Designing a nanobody against a bacterial glycogen-binding domain protein

The target, a bacterial AMP-activated protein kinase glycogen-binding domain-containing protein, poses a mixed chemical problem. Its site sets aromatic rings among charged side chains and exposed backbone, so a binder must cover greasy surface without leaving polar groups unpartnered. All structures and outcomes here are predictions from a structural model, plausible but untested by experiment.

Target sequence: MAETPQKPKKVRFEYPVPAGEVLLVGDFTQWESVVIKLKRGRKTAWQVDVSLSPGRYEYRFIVDGTWTDDPACDSRSPNEFGGVNCVRVVT

Starting nanobody: QVQLVESGGGLVQAGGSLRLSCAASGFTVSKALVAWYRQAPGKEREWVAAILPSNGNTRYADSVKGRFTISRDNAKNTVYLQMNSLKPEDTAVYYCNVQENYGGGSDDQYWGQGTQVTVSA

The two are predicted to dock like this:
């Protein structure tokens, strides 16, 4: 039985609310150790594409200095501190 | 019990400097997202700067980049905002905000009472 690494896929993250700065953090960035800055897209939408292998990832945003859930996130997972993280599944 | 005490505000001429302090008790600042916000009369609260937990990455609003520096002294459990090259438009009440790194939501936020900064032309 072989475990073959699957190729990374381009995964889009968006934040559709006006803001001054939007950062993406998650288990794939080792949380706040590395931040991914979203770029201004169409009509005030913020966006970034991240290369992620198929798998399950937990994440959230920091928007203008505030921890912020992704408003488009379909699934949430309790964290050990009483809050929740957004979940993205890459297939 | 979490308490945040801002200090260091005052009246200063344009081009001057002030250092604001946010001293925390009941909470460890190095494990929190700490941010400064400001609010001028009749205006909405505006984000100014943030220092992220753990490695202390700093983030700034465009209007203050290059003039303001946020920093953290873990031994004193205090966060600072060094404000240089002040302009009259920096006049506002400045608030320190602390959010537990892993609380996740807005109901884990703590605010100080604010400190007034007035910059005269």
């Amino acid at each position: 039985m072989a475990e073959t690494p699957q190729k990374p896929k381009k995964v889009r993250f968006e934040y559709p609310v006006p803001a001054g700065e939007v950062l993406l953090v998650g288990d794939f960035t080792q949380w706040e150790s590395v931040v991914i800055k979203l770029k201004r897209g169409r009509k005030t939408a913020w966006q970034v594409d991240v290369s992620l292998s198929p798998g399950r990832y937990e994440y959230r945003f920091i928007v203008d200095g505030t921890w912020t859930d992704d408003p488009a996130c379909d699934s949430r997972s309790p964290n050990e501190f009483g809050g929740v993280n957004c979940v993205r599944v890459v297939t | 019990q979490v308490q945040l005490v801002e200090s260091g505000g005052g009246l200063v001429q344009a081009g001057g400097s002030l250092r604001l302090s946010c001293a925390a008790s009941g909470f460890t600042v190095s494990k929190a997202l700490v941010a400064w916000y400001r609010q001028a009369p009749g205006k909405e609260r505006e984000w100014v700067a943030a220092i992220l937990p753990s490695n202390g990455n700093t983030r700034y609003a465009d209007s203050v980049k290059g003039r303001f520096t946020i920093s953290r002294d873990n031994a004193k459990n205090t966060v600072y905002l060094q404000m240089n090259s002040l302009k009259p438009e920096d006049t506002a009440v400045y608030y320190c905000n602390v959010q537990e790194n892993y609380g996740g939501g807005s109901d884990d936020q703590y605010w100080g009472q604010g400190t007034q900064v007035t910059v005269s032309a």

Numbering runs sequentially along each chain rather than by an antibody scheme. Each round makes its swaps in the parent sequence, the best design so far.

1. Problem: What do N101P and Y102L do in the binder's CDR3 loop? Solution: Predicted binding is stronger, and both swaps are kept. Asn101 only grazes target Trp67, whereas Pro101 rests on target Phe81. Tyr102 meets just Phe81, but Leu102 also reaches the target's Trp31, Trp67 and Asn79, and its backbone hydrogen-bonds to target Arg60. Compact nonpolar residues seem to suit this aromatic patch, though neither swap can take sole credit.

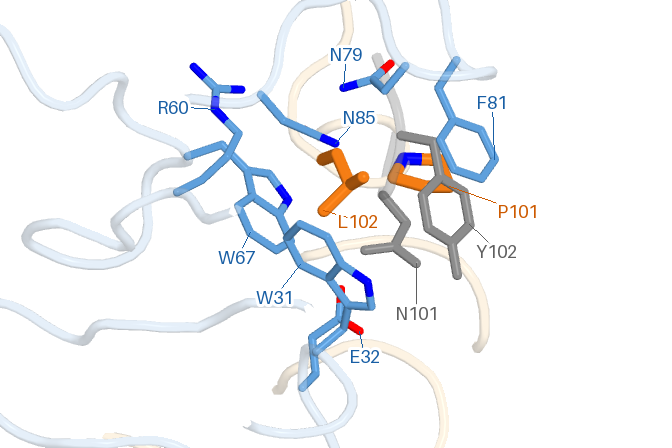
N101P and Y102L, with old side chains gray and new ones orange, beside target residues in blue, including Trp31, Trp67 and Phe81. Here and below, any dashes link polar atoms that lie close in one sampled model; the discussion ignores those that don't recur across predictions.

2. Problem: How does the binder fare with L52I in CDR2 and G103I in CDR3? Solution: Predicted affinity falls sharply. In the parent sequence, Leu52 lies against target Glu32 and Ile62, while Gly103 skims target Arg60 and Trp67. The variant cannot be placed reliably on the target, so crowding by the branched isoleucines is only a guess.

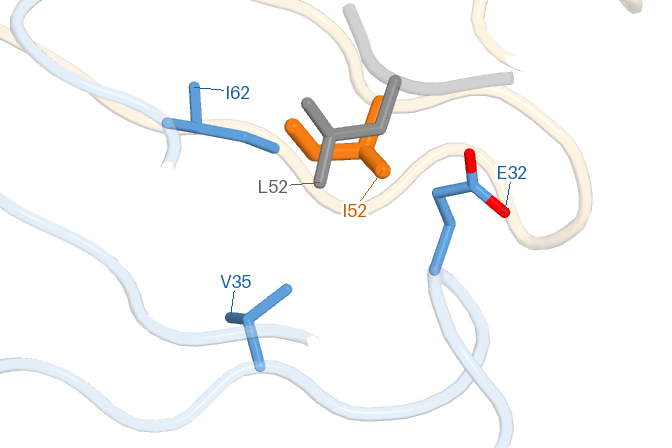
L52I beside target Glu32, Val35 and Ile62.

3. Problem: What follows from R59L in CDR2 together with L102M? Solution: Predicted binding is much weaker. Met102 keeps the leucine's contacts. Leu59 still touches target Leu23 but loses the arginine's packing and salt bridge with target Glu21. The missing charge pair is the likelier cause, although this round does not separate the swaps.

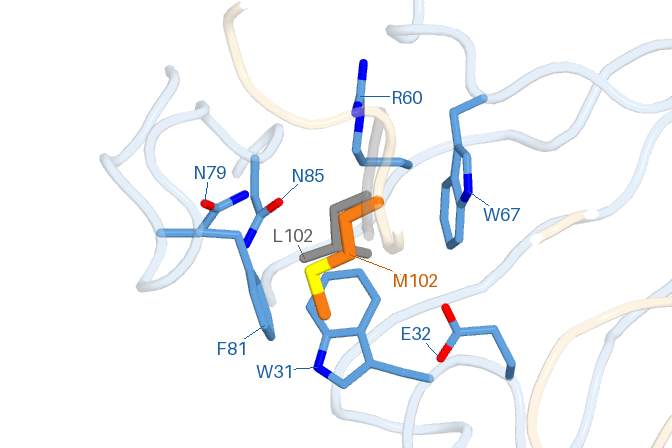
L102M among target Trp31, Arg60, Trp67, Asn79 and Phe81.

4. Problem: What happens with L102I alone? Solution: The swap is predicted to impair binding. Ile102 retains target Trp31 and Trp67 and adds Glu32, but gives up Asn79, Phe81 and the backbone bond to Arg60. Because the two side chains are isomers, shape appears to matter here beyond greasiness.

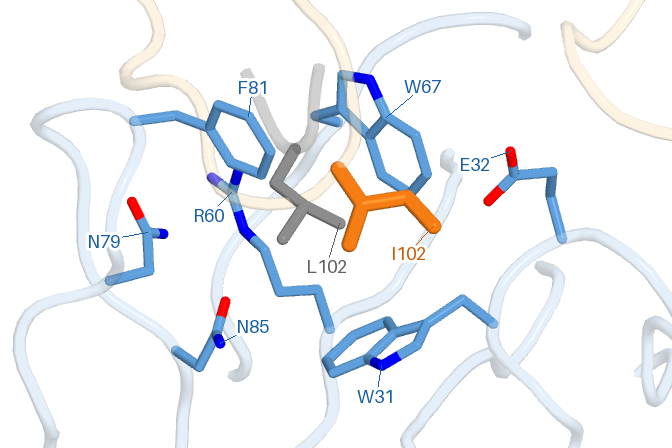
L102I with target Trp31, Glu32, Trp67 and Phe81.

5. Problem: How does an aromatic residue at that position, L102W, compare? Solution: Predicted affinity falls. Trp102 meets the target's Trp31, Glu32 and Trp67 but not Phe81, and its backbone bonds to target Asn79 instead of Arg60. The broad ring probably cannot settle where leucine does.

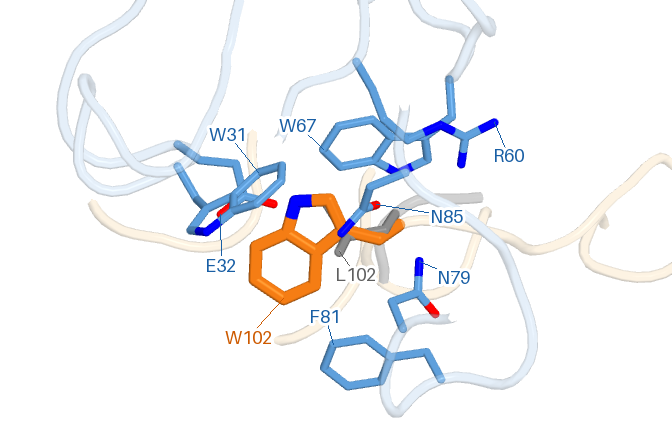
L102W with target Trp31, Glu32, Arg60, Trp67 and Asn79.

6. Problem: What comes of pairing N55D in CDR2 with L102M? Solution: Predicted binding is weaker. Asn55 hydrogen-bonds to the backbone of target Ser33, which Asp55 merely brushes, perhaps because aspartate lacks the amide donor. Met102 this time loses the leucine's network and keeps only a faint touch on target Phe81. Either loss could contribute.

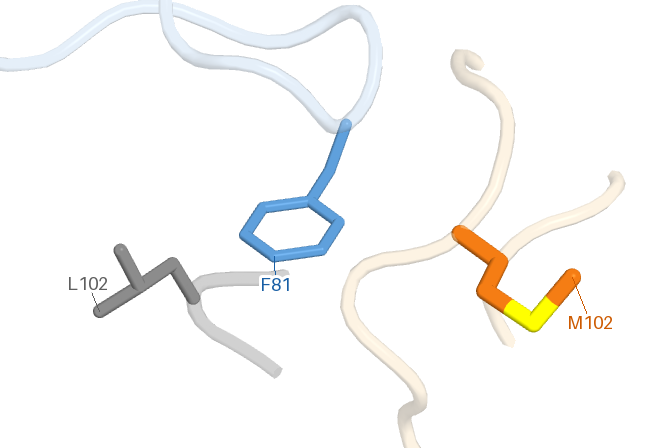
L102M near target Phe81, with the old binder laid onto the new pose.

7. Problem: What is the effect of P101A and G104V, both in CDR3? Solution: They are predicted to impair binding. Ala101 leaves target Phe81 and scarcely reaches Trp67. Gly104 lightly touches target Phe81, Gly82 and Gly83, whereas Val104 makes a backbone bond to target Arg60, and binder Leu102 loses its own. This exchange suggests a less favorable loop shape.

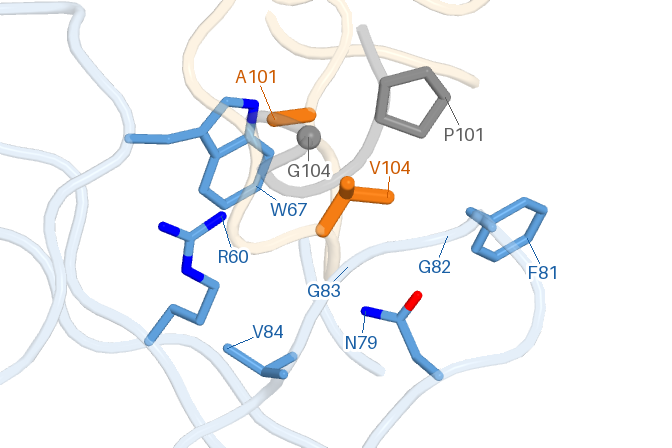
P101A and G104V with target Arg60, Trp67, Phe81 and Gly82.

8. Problem: Where do the CDR3 swaps Q99R and L102Y lead? Solution: Predicted affinity falls steeply. The parent's Gln99 hydrogen-bonds to the backbone of target Gly65 and Trp67 and lies along Thr66 and Trp67, while Leu102 occupies the aromatic patch. Larger residues may disturb both fits, but no trustworthy pose emerges to show how.

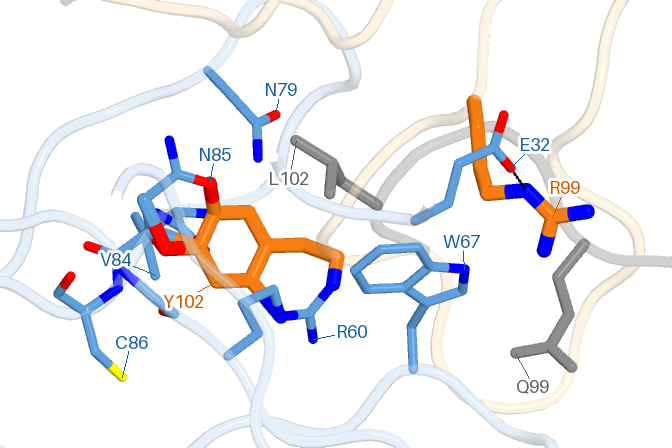
Q99R and L102Y with target Glu32, Arg60, Trp67 and Asn79.

9. Problem: What does R59S do by itself? Solution: It is predicted to impair binding severely. Ser59 hydrogen-bonds to target Glu21, but the salt bridge and the packing against Glu21 and Leu23 vanish, and binder Leu33 loses touch with target Gly65. Arginine's reach and charge together seem important, despite the target's like-charged Lys37 nearby.

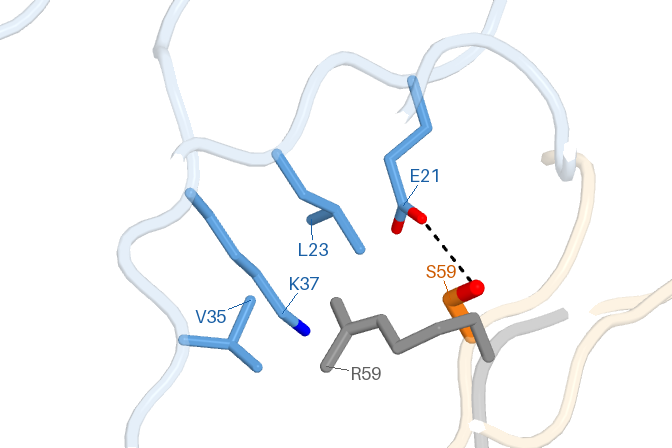
R59S beside target Glu21, Leu23, Val35 and Lys37.

10. Problem: How do P53L in CDR2 and D107E in CDR3 affect the design? Solution: Predicted binding is far weaker. In the parent sequence, Pro53 leans on target Glu32 and Asp107 has no lasting target partner. The variant's placement is too uncertain for its contacts to explain the result.

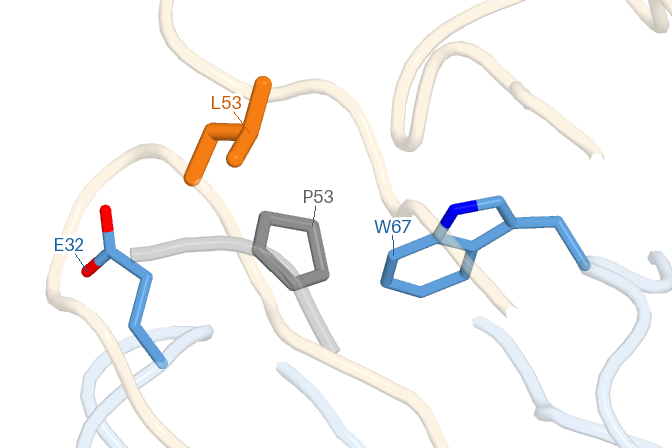
P53L near target Glu32 and Trp67.

11. Problem: What does one added methyl group in CDR3, G105A, change? Solution: Predicted affinity rises, and the swap joins the parent sequence. Gly105 hardly meets target Gly82 and Gly83, whereas Ala105 sits against Gly82. Binder Asp107 also gains a salt bridge to target Arg60. The methyl plausibly fills a small gap and steadies the loop so that these charges can pair.

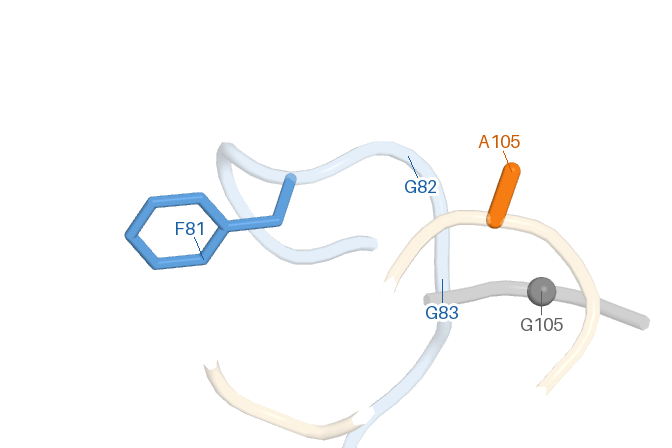
G105A beside target Phe81, Gly82 and Gly83.

12. Problem: What results from L33H in CDR1 combined with A105S? Solution: The pair is predicted to impair binding greatly. The parent's Leu33 covers target Gly65, Thr66 and Trp67, and Ala105 touches target Gly82. Both swaps bring polar groups into packing positions, which may be costly, though there is no dependable model of this complex.

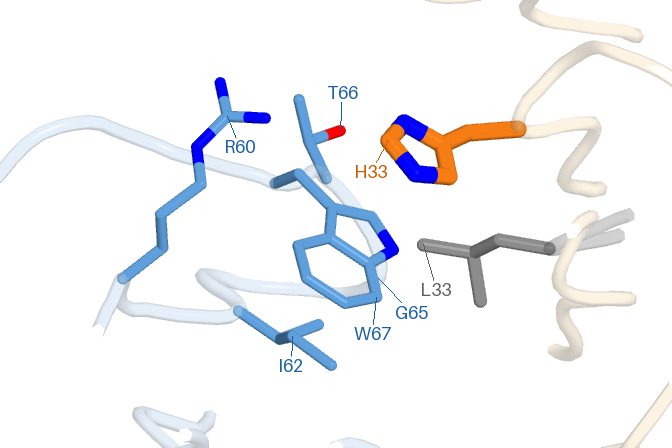
L33H with target Ile62, Gly65, Thr66 and Trp67.

13. Problem: How does P101A behave as a single swap? Solution: Predicted binding is weaker. Ala101 contacts target Phe81 as proline does, and binder Leu52 even gains contact with target Ile62, so the contacts do not account for the drop. Proline's ring may help by restricting the CDR3 backbone.

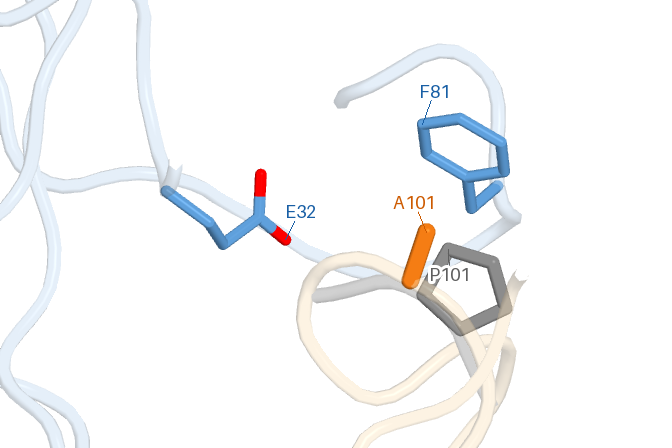
P101A with target Glu32 and Phe81.

14. Problem: What if P53T is combined with G103F? Solution: Predicted affinity falls a long way. The swaps replace a proline resting on target Glu32 and a glycine at the fringe of target Arg60 and Trp67, and no convincing pose results. As in round 2, bulk at binder position 103 is a suspect, but a second swap clouds both cases.

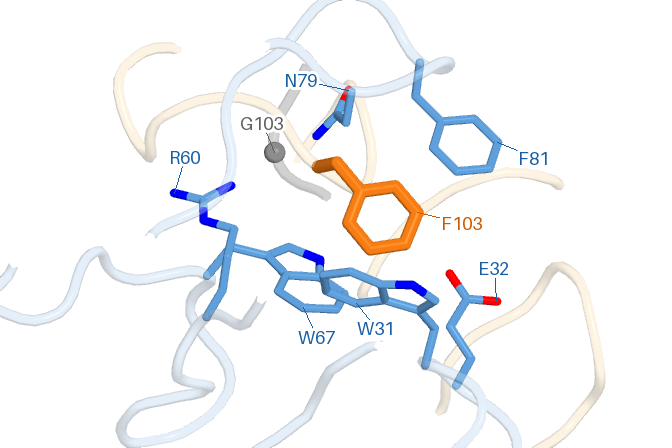
G103F among target Trp31, Arg60, Trp67 and Phe81.

15. Problem: What do the neighboring CDR3 swaps E100K and P101Y bring? Solution: Predicted binding is much weaker. Lys100 loses the glutamate's slight touch on target Trp67, while Tyr101 still meets target Phe81. Further along, binder Leu102, Ala105 and Asp107 lose their respective contacts with target Asn79, Gly82 and Arg60. Reversing a charge while removing the proline probably shifts the loop.

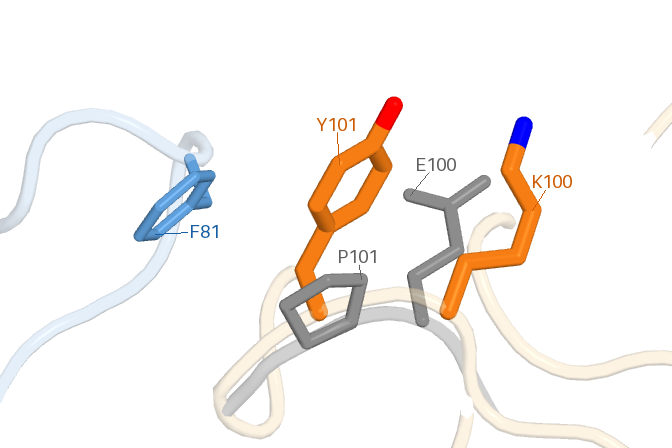
E100K and P101Y near target Phe81.

16. Problem: What do the neighboring CDR2 swaps P53S and S54G bring? Solution: They are predicted to improve binding, and both are kept. Where Pro53 simply rests on target Glu32, Ser53 hydrogen-bonds to it through both backbone and side chain. Binder position 54 has no steady contact before or after. Binder Leu52 gains target Ile62, and binder Asn57 now bonds to the backbone of target Glu32 and Ser33. New donors and a flexible glycine may together let the loop settle closer.

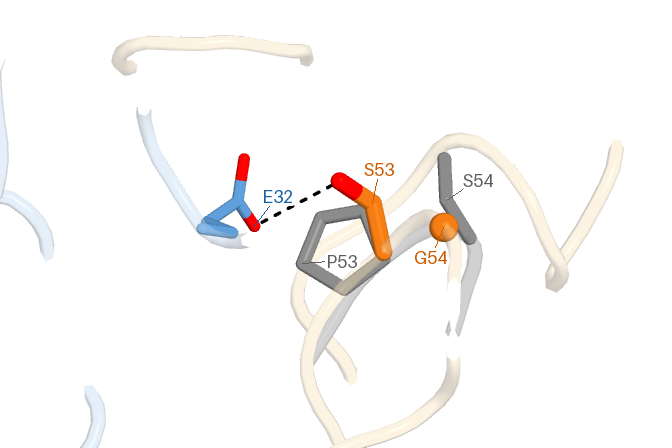
P53S and S54G beside target Glu32.

The best design comes from round 16 and carries P53S, S54G, N101P, Y102L and G105A. Its predicted binding is far stronger than the starting nanobody's, and its interface is modelled with confidence.

Final sequence: QVQLVESGGGLVQAGGSLRLSCAASGFTVSKALVAWYRQAPGKEREWVAAILSGNGNTRYADSVKGRFTISRDNAKNTVYLQMNSLKPEDTAVYYCNVQEPLGGASDDQYWGQGTQVTVSA

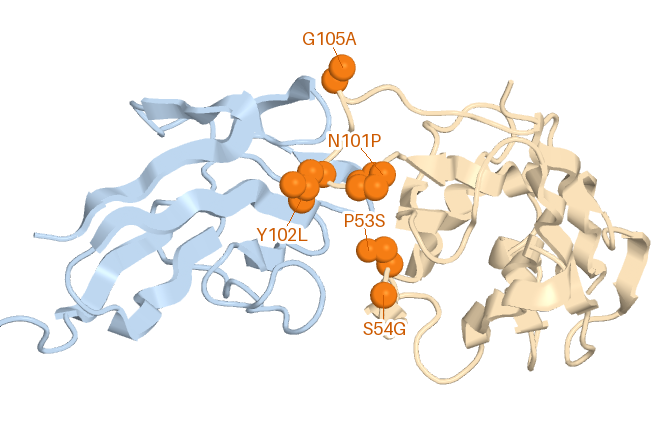
The final complex, with the target pale blue, the binder pale orange and side chains that differ from the start as orange spheres.

For this target, the predictions favor a compact nonpolar CDR3 surface. That means binder Pro101 on target Phe81, Leu102 among the target's aromatic rings, and Ala105 against target Gly82, with binder Asp107 pairing with target Arg60. In CDR2 they favor Arg59 opposite target Glu21, and hydrogen-bonding residues at 53, 55 and 57, alongside Gly54, facing target Glu32 and Ser33. The binder's Leu33, Gln99 and untested framework residues Tyr37 and Trp47 cover the target's stretch from Asp64 to Trp67 with packing and hydrogen bonds.

The clearest choices to avoid in the binder are serine at 59, alanine at 101, and isoleucine or tryptophan at 102. The predictions also disfavor bulk at 103, histidine at 33 and arginine at 99, though that evidence comes only from paired swaps.